The target was a PRD domain of ManR, a transcriptional regulator from Bacillus subtilis. Its binding site was a mostly helical surface with adjoining loops, and the binder was a nanobody of 122 residues. All structures and outcomes here were computed, and none was checked by experiment.

Target sequence: KFLHYEVDFVTKEIKSLQKKHSLYFTDETFESLLLHTLLMVRRIKMKQPISLSPKEMAAVKKKKEYQWTFACLQRLEPVFAIRFPEEEAVYLTLHILGGKVRYPLQ

Starting nanobody: QLQLVESGGGLVQAGGSLRLSCTASGFGYRMGWFRQGPGKEREFVASINVADGSTYYADSVKGRFTISRDNAKNTLYLQMNSLKSEDTAVYYCATRLLDLPYPGSPEVYLYWGKGTRVTVSS

Predicted structure:
């Protein structure tokens, strides 16, 4: 289980990301991003970060969403007393790319 | 390096059927078909989870198209029935290696074939 302040801080960061970049997430996507960000923190603390191929890393790191995600994670580093590996930033970037709704849809 | 090659495209009459194939050097976590019509953005058609065989379809093709695979031949199929003129497009095979929840989002598929052309005449 995650502590209340951990959930609140990650929630605040995801909402800030949405506002800064005019992103819309469904409730399901938002909950998934929150959960996977918190699980990422646990993986990093357990020293079990995910592994990605060089092709996957290169393809995602050139996306503007990667830069947004990297900046967001840098703000989370002091909150959790961790350092985010690039592989985890790429993984979270894929959640943003896969879950975002292109604006405008109306 | 993972490579995907589509085949089976061609000219077909409306109401007809066509089967597309995608030969892969290996399957990722999820295999998918996407298509791009004239002047349109690439859109999702169908995907299949390689391990459990569960499928997901775009609403526009449900009931008419069937995605399947033959793991022994590393081949993905798209059976297209009751074809309509709006199905005219270049069809792409794609895969992703990661376990992600977004079965229809093209941005999470990182390996793509070069496409096969399907033209549906009235």
């Amino acid at each position: 289980k995650f502590l209340h302040y951990e959930v609140d801080f990650v929630t605040k960061e995801i909402k800030s990301l949405q506002k800064k970049h005019s992103l819309y997430f469904t409730d399901e996507t938002f909950e998934s991003l929150l959960l996977h960000t918190l699980l990422m923190v646990r993986r990093i603390k357990m020293k079990q970060p995910i592994s990605l191929s060089p092709k996957e890393m290169a393809a995602v790191k050139k996306k503007k969403e990667y830069q947004w995600t990297f900046a967001c994670l840098q703000r989370l580093e002091p909150v959790f007393a961790i350092r985010f590996p690039e592989e985890e930033a790429v993984y979270l970037t894929l959640h943003i790319l896969g879950g975002k709704v292109r604006y405008p849809l109306q | 390096q993972l490579q995907l090659v589509e085949s089976g495209g061609g000219l077909v009459q409306a109401g007809g059927s066509l089967r597309l194939s995608c030969t892969a050097s290996g399957f990722g976590y999820r295999m998918g078909w996407f298509r791009q019509g004239p002047g349109k953005e690439r859109e999702f058609v169908a995907s299949i989870n390689v391990a459990d065989g569960s499928t997901y379809y775009a609403d526009s093709v449900k009931g008419r198209f069937t995605i399947s695979r033959d793991n022994a031949k590393n081949t993905l199929y798209l059976q297209m029935n009751s074809l309509k003129s709006e199905d005219t497009a270049v069809y792409y095979c794609a895969t992703r290696l990661l376990d992600l929840p977004y079965p229809g989002s093209p941005e999470v598929y990182l390996y793509w074939g070069k496409g096969t052309r399907v033209t549906v005449s009235s």

Residues were numbered sequentially along each chain, not by an antibody scheme, and all mutations were in the nanobody. At the outset its third hypervariable loop formed the interface, with Leu98, Leu100, Pro101 and Tyr102 lying along the ManR helix between Tyr91 and Gly99.

When Leu98Val, Asp99Pro and Ser105Asn were introduced, the predicted complex was weaker than the starting one. Leu98 had rested against ManR Leu52 and Tyr91, Asp99 had grazed that tyrosine, and Ser105 had touched ManR Gly98. The mutant could not be placed reliably on the target, so its contacts offered no explanation.

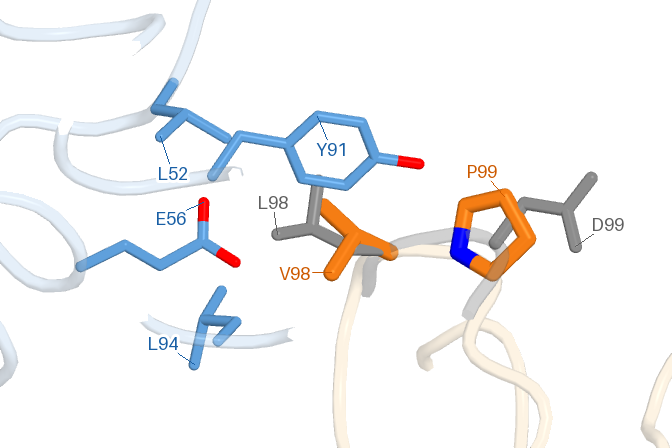
Leu98Val and Asp99Pro, with old side chains in gray, new ones in orange, and ManR Leu52, Glu56, Tyr91 and Leu94 in blue. These views use one predicted model apiece and draw its polar contacts as dashes; the text follows the consensus of the predictions, so the two can differ.

Under Leu98Val and Ser105Asn, the modelled interface became weaker than that of the starting design. Again no dependable binding mode emerged, so the loss did not require the proline. Valine reaches less far than leucine and may have fitted less well beside ManR Leu52, but its effect was not isolated.

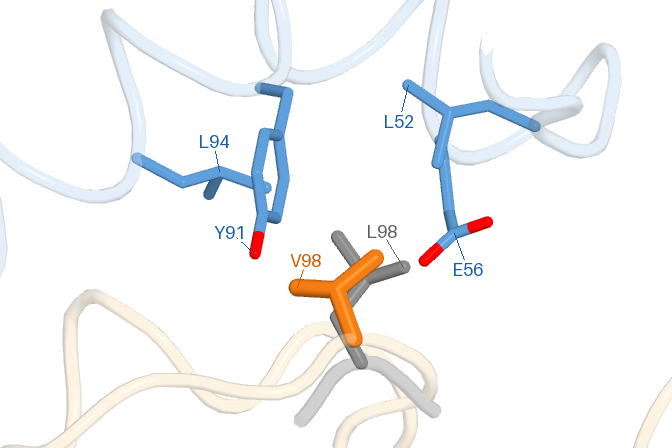
Leu98Val beside ManR Leu52, Glu56, Tyr91 and Leu94.

Computed affinity after Tyr102Ser and Val108Trp stood below that of the starting design. Tyr102 had hydrogen-bonded to ManR His95 and covered ManR Gly98 and Gly99, while Val108 had sat against ManR Leu94. The mutant's position on the target was uncertain. Serine was probably too short to stand in for tyrosine, and tryptophan may have been too large for the space that valine had occupied.

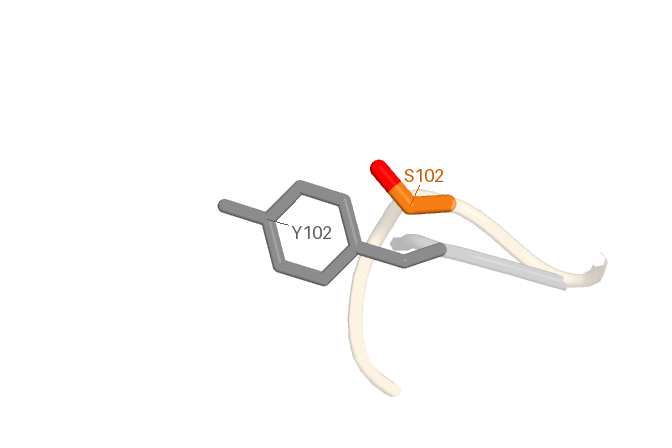
Tyr102Ser, with the old binder superimposed on the new pose and no ManR residue near enough to be drawn.

Predicted binding after Asn49Lys, Asp99Pro and Ser105Asn was far better than that of the starting design, and this mutant became the best design so far. Pro99 made a backbone hydrogen bond to ManR Tyr91, which aspartate had only brushed. Asn105 kept the contact with ManR Gly98 and added a hydrogen bond to its backbone, while Val108 drew away from ManR Leu94. Proline restricts backbone rotation and may have steadied the loop, and glycine leaves its backbone accessible to an amide side chain. Position 49 had no lasting target contact before or after, though an indirect contribution remained possible.

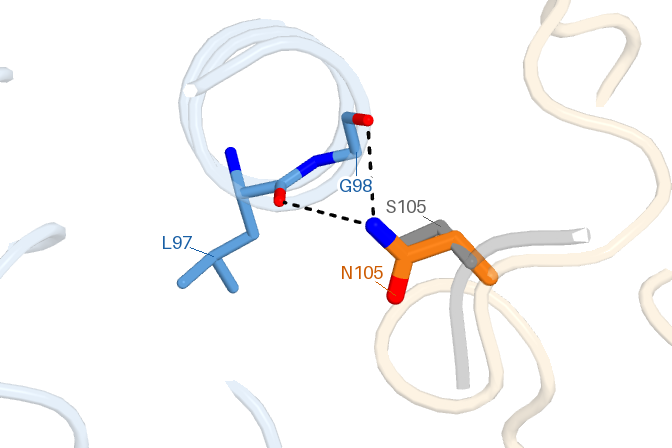
Ser105Asn beside ManR Leu97 and Gly98.

The computed affinity of the Leu97Val and Leu98Val mutant came out about even with that of the best design so far, which was retained. Val97 settled against ManR Glu56, which leucine had scarcely reached, whereas Val98 kept ManR Tyr91 but lost Leu52. Nanobody Gln1 also met ManR Lys55, and Asn105 and Pro106 met ManR Arg102. The gains and the loss may have cancelled.

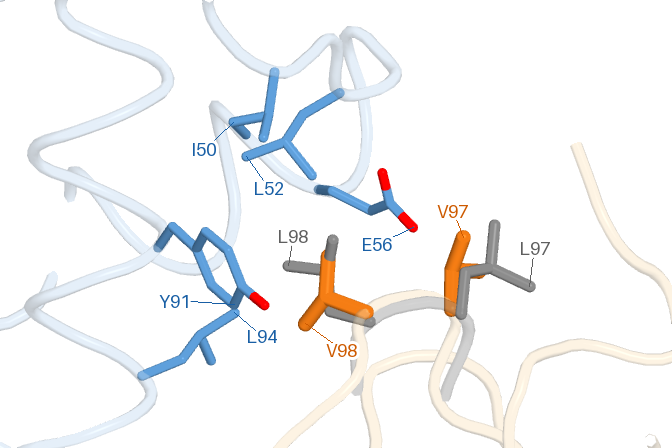
Leu97Val and Leu98Val near ManR Leu52, Glu56 and Tyr91.

A mutant carrying Pro101Ser and Tyr111Leu was expected to bind far more weakly than the best design so far. Pro101 had leaned on ManR His95, while Tyr111 had hydrogen-bonded to ManR Ser53 and covered Lys55 and Glu56. No credible complex was found, perhaps because serine loosened the loop and leucine supplied neither ring nor hydroxyl.

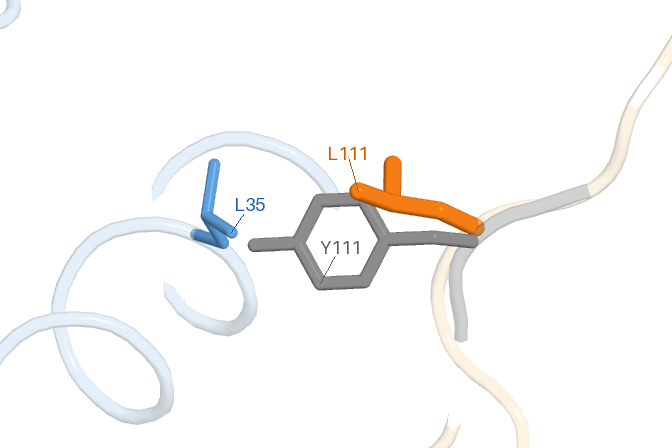
Tyr111Leu near ManR Leu35, with the old binder superimposed on the new pose.

When Tyr102Asn and Val108Gln were introduced, the predicted complex was far weaker than that of the best design so far. Tyr102 had hydrogen-bonded to both the side chain and backbone of ManR His95 and lain across Gly98 and Gly99, whereas Val108 had only skimmed the target. The new placement was uncertain. Glycines leave a flat patch on a helix, which asparagine probably could not cover as a ring did.

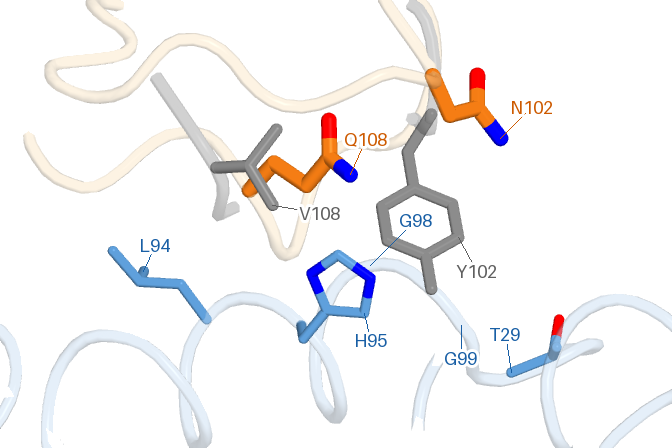
Tyr102Asn and Val108Gln near ManR Leu94, His95, Gly98 and Gly99.

Under Pro99Trp and Leu100Gly, the modelled interface became far weaker than the best so far and had no settled geometry. Pro99 had bonded to ManR Tyr91, and Leu100 had nestled among ManR Tyr91, Leu94 and His95. Glycine presumably left that space empty, and both mutations would have made the backbone more flexible.

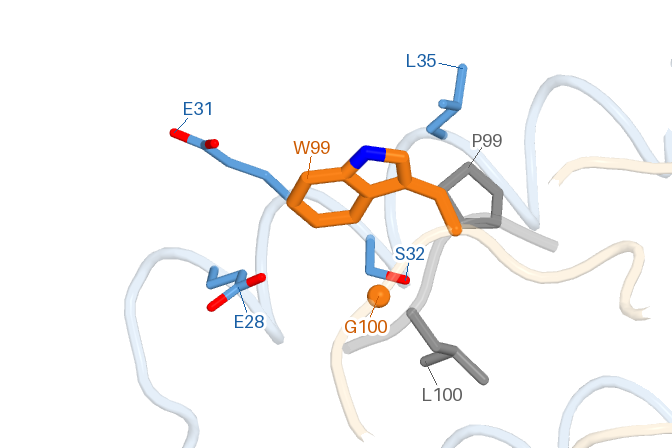
Pro99Trp and Leu100Gly near ManR Glu28, Glu31, Ser32 and Leu35, with the old binder superimposed on the new pose.

Predicted affinity after Leu100Gln and Leu110Phe stood far below that of the best design so far. Both leucines had touched ManR Leu94, and Leu110 had also reached ManR Glu56 and Val60. The new contacts could not be trusted, but a polar amide may have suited the nonpolar surface poorly, and the phenyl ring may have been too bulky.

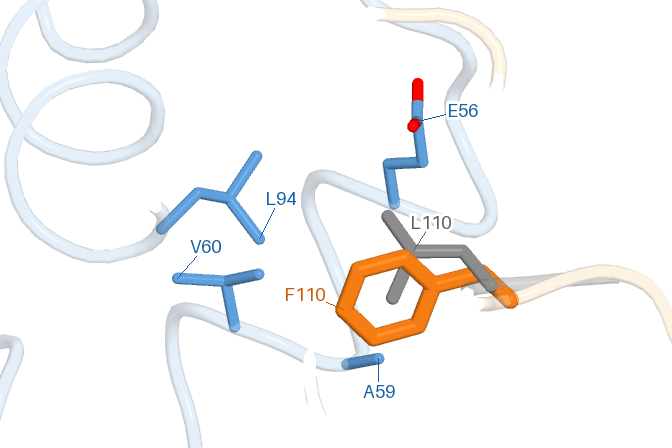
Leu110Phe beside ManR Glu56, Ala59, Val60 and Leu94.

Computed binding after Glu107Tyr and Leu110Tyr was far worse than that of the best design so far. Glu107 had formed a salt bridge with ManR Lys63 and rested on ManR Leu97. The mutant found no clear position on the target. Loss of the charge, crowding where Leu110 had met ManR Val60 and Leu94, or both could have been responsible.

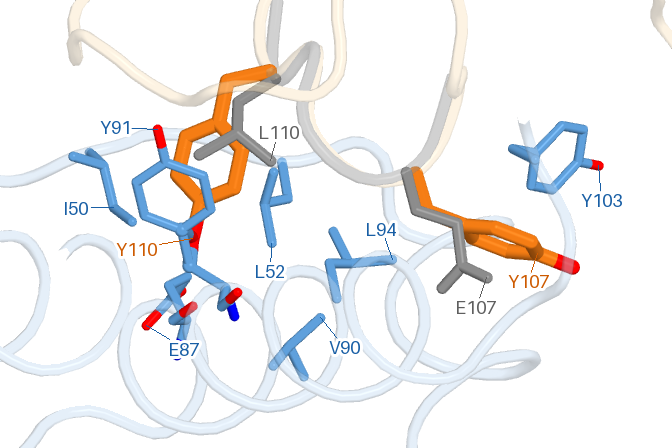
Glu107Tyr and Leu110Tyr near ManR Leu52, Tyr91, Leu94 and Tyr103, with the old binder superimposed on the new pose.

The predicted affinity of the Leu98Met and Leu110Tyr mutant came out far behind that of the best design so far. Met98 kept ManR Leu52 and Tyr91 and added Leu94. Tyr110 exchanged ManR Glu56 for Ala59 and made a backbone hydrogen bond with ManR Lys55. The nanobody shifted, gaining hydrogen bonds to ManR Glu56 and Tyr103, but Glu107 came off ManR Leu97 and Tyr111 off ManR Glu56. The new contacts apparently did not repay the displacement, which the larger ring may have forced.

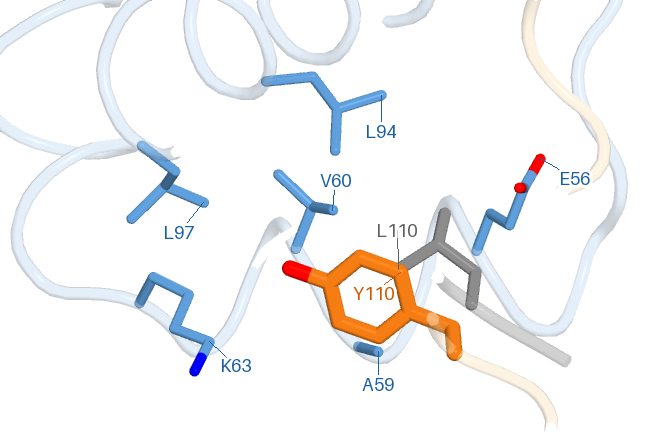
Leu110Tyr among ManR Glu56, Ala59, Val60 and Leu94.

With Pro101Asn and Tyr102Thr, the nanobody was expected to bind far more weakly than the best design so far. Both original rings had pressed on ManR His95. No reliable arrangement remained, plausibly because asparagine lacked the rigidity of proline and threonine was too short to reproduce the bonds of tyrosine.

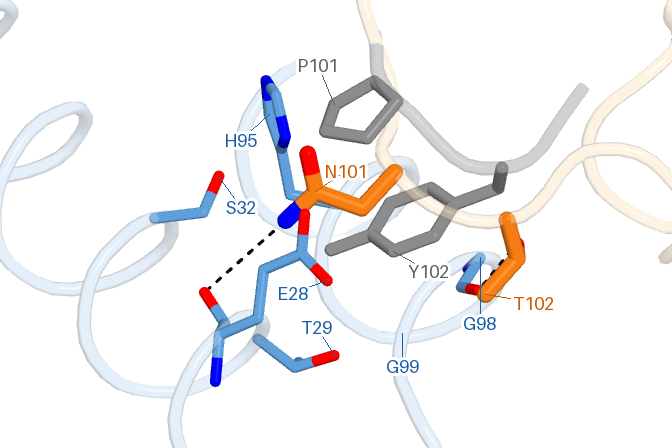
Pro101Asn and Tyr102Thr near ManR Ser32, His95, Gly98 and Gly99.

When Glu107Phe and Tyr111Lys were introduced, the computed complex was far weaker than the best so far, and its structure was uncertain. Phenylalanine could not replace the salt bridge to ManR Lys63. Lysine removed the ring that had covered ManR Lys55 and Glu56, and may have been repelled by the former.

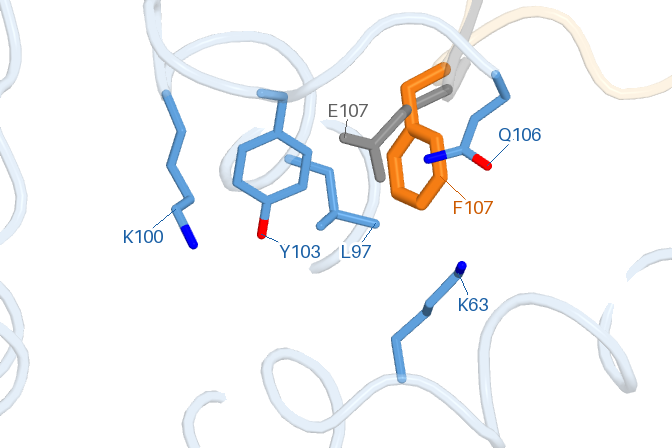
Glu107Phe near ManR Lys63, Leu97 and Lys100.

Under Leu98Val and Pro99Asp, the modelled interface became far weaker than that of the best design so far. Both original residues had engaged ManR Tyr91, and the mutant could not be docked convincingly. Since Val98 had been tolerated alongside Val97 and Pro99, the loss of proline was the likelier cause.

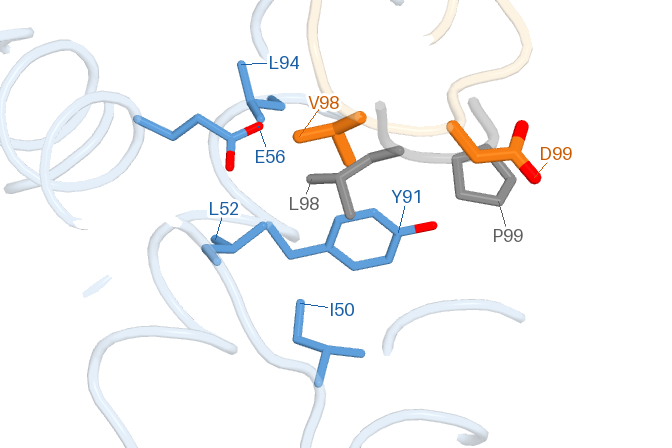
Leu98Val and Pro99Asp near ManR Leu52, Tyr91 and Leu94.

Predicted affinity after Leu97Val, Leu98Val and Asn105Ser stood below that of the best design so far. The two valines alone had made little difference, which pointed to position 105. Serine still touched ManR Gly98 but made no hydrogen bond to its backbone. Pro99 and Leu100 also lost hold of ManR Tyr91, and Pro101 of ManR His95, suggesting that asparagine helped seat the whole loop. New contacts, including Val98 with ManR Glu56 and Leu94 and Glu107 with ManR Lys100, did not compensate.

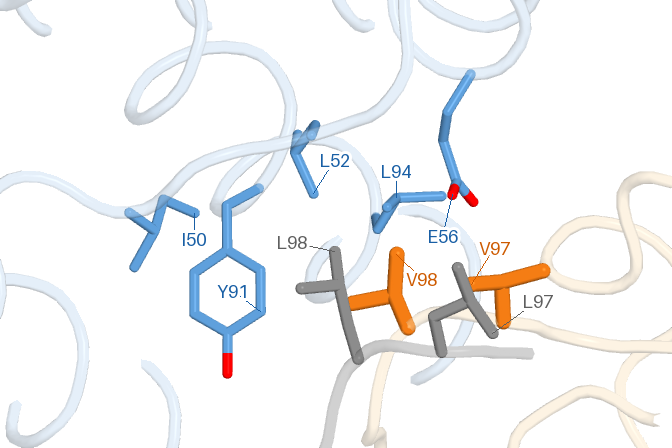
Leu97Val and Leu98Val near ManR Glu56, Tyr91 and Leu94.

Computed binding after Pro99Asp and Tyr102Phe was far worse than that of the best design so far, with no trustworthy binding mode. Phenylalanine kept the ring but lacked a hydroxyl to bond with ManR His95. The cost of that alone was unknown, because the proline facing ManR Tyr91 was lost as well.

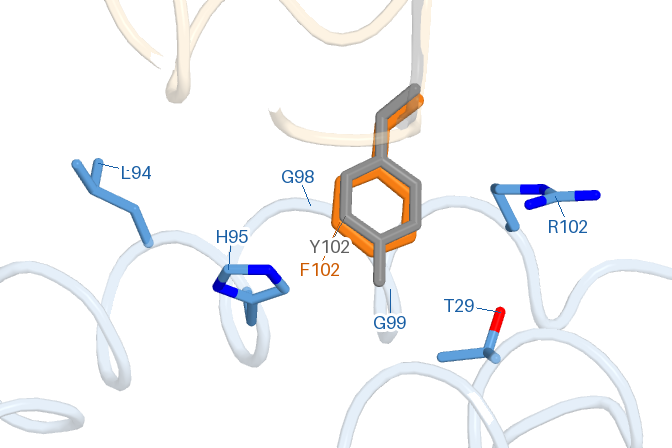
Tyr102Phe beside ManR His95, Gly98 and Gly99.

The predicted affinity of the Tyr29Pro and Leu97Val mutant came out ahead of that of the best design so far, and both mutations were carried forward. Val97 turned a glancing contact with ManR Glu56 into a closer fit, although Tyr111 lost its hydrogen bond to ManR Ser53. Neither residue at position 29 engaged the target steadily, so any effect of that proline was presumably indirect. The two contributions were not separated.

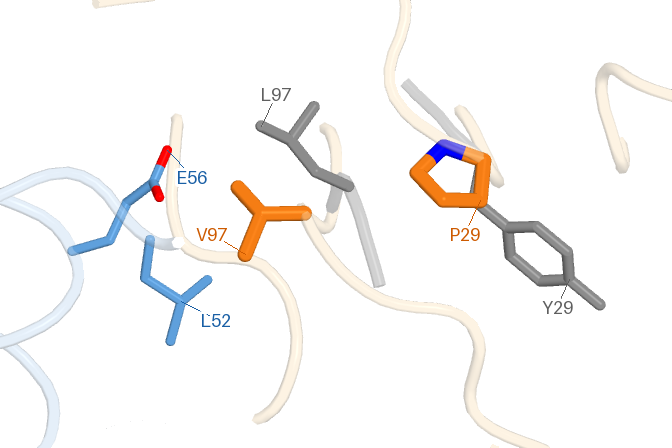
Tyr29Pro and Leu97Val, shown with ManR Leu52 and Glu56.

A mutant adding Arg96Gln and Leu98Val was predicted to bind more strongly than the best design so far, and replaced it. Position 96 had no stable target contact in either form, and Val98 kept ManR Tyr91 while giving up Leu52. Val108 took over from Glu107 against ManR Leu97, and nanobody Glu41 lost a salt bridge to ManR Arg102. These contacts did not explain the gain.

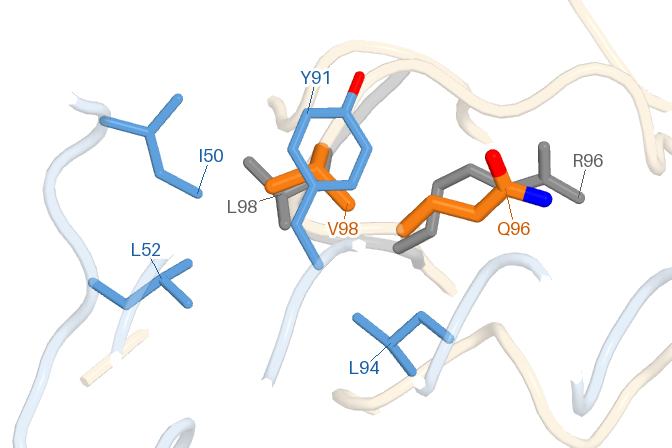
Arg96Gln and Leu98Val, shown with ManR Ile50, Leu52, Tyr91 and Leu94.

When Pro99Val and Pro101His were introduced, the modelled complex was far weaker than that of the best design so far. The prolines had engaged ManR Tyr91 and His95, respectively, and without them the nanobody had no well-defined placement. They may have held the intervening Leu100 in position against the helix.

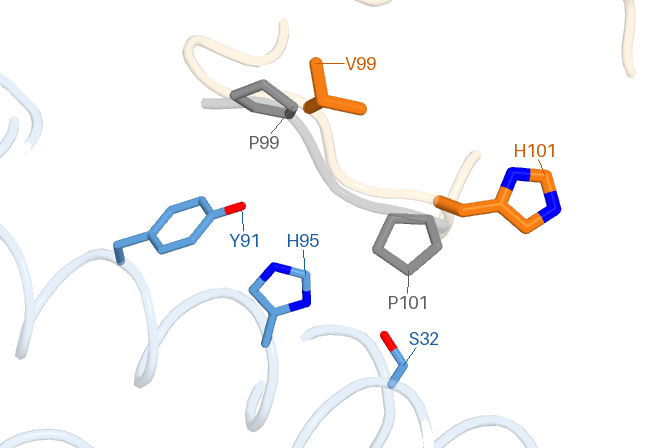
Pro99Val and Pro101His near ManR Ser32, Tyr91 and His95.

The best design overall carried Tyr29Pro, Asn49Lys, Arg96Gln, Leu97Val, Leu98Val, Asp99Pro and Ser105Asn. Its interface was modelled with confidence, and its predicted binding was far better than at the start.

Final nanobody: QLQLVESGGGLVQAGGSLRLSCTASGFGPRMGWFRQGPGKEREFVASIKVADGSTYYADSVKGRFTISRDNAKNTLYLQMNSLKSEDTAVYYCATQVVPLPYPGNPEVYLYWGKGTRVTVSS

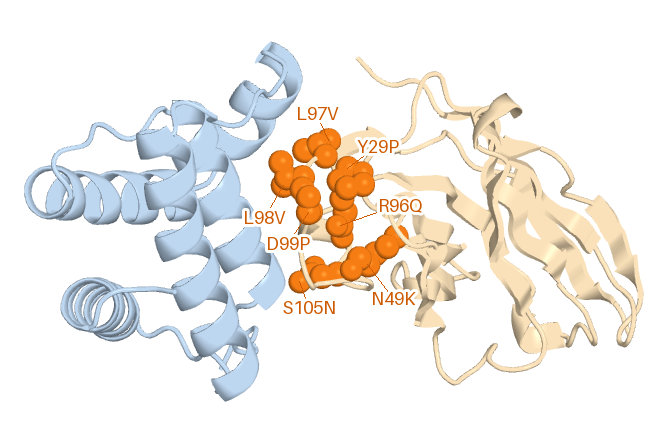
The final complex, with ManR in pale blue, the nanobody in pale orange, and side chains that differ from the start as orange spheres.

The predictions favored a conformationally restricted loop laid along the ManR helix from Tyr91 to Gly99. Its core was a nonpolar Leu100 between Pro99 and Pro101, followed by Tyr102, which bonded to ManR His95 and covered the glycines. At position 105 they preferred asparagine, bonded to the backbone of ManR Gly98, over serine. Around this core they favored an acidic Glu107 near the basic residues of ManR (Arg102 in the final model), an aliphatic Leu110 against ManR Val60 and Leu94, and Tyr111 bonded to ManR Ser53 and Glu56. Valine served at positions 97 and 98, although mutants with Val98 fared well or badly according to their other mutations. Because mutations came in groups, most single-residue preferences remained inferences. With that caution, the changes to avoid were replacing Pro99 or Pro101, putting glycine or a polar residue at 100, removing Tyr102 or Tyr111, and placing aromatic rings at 107 or 110.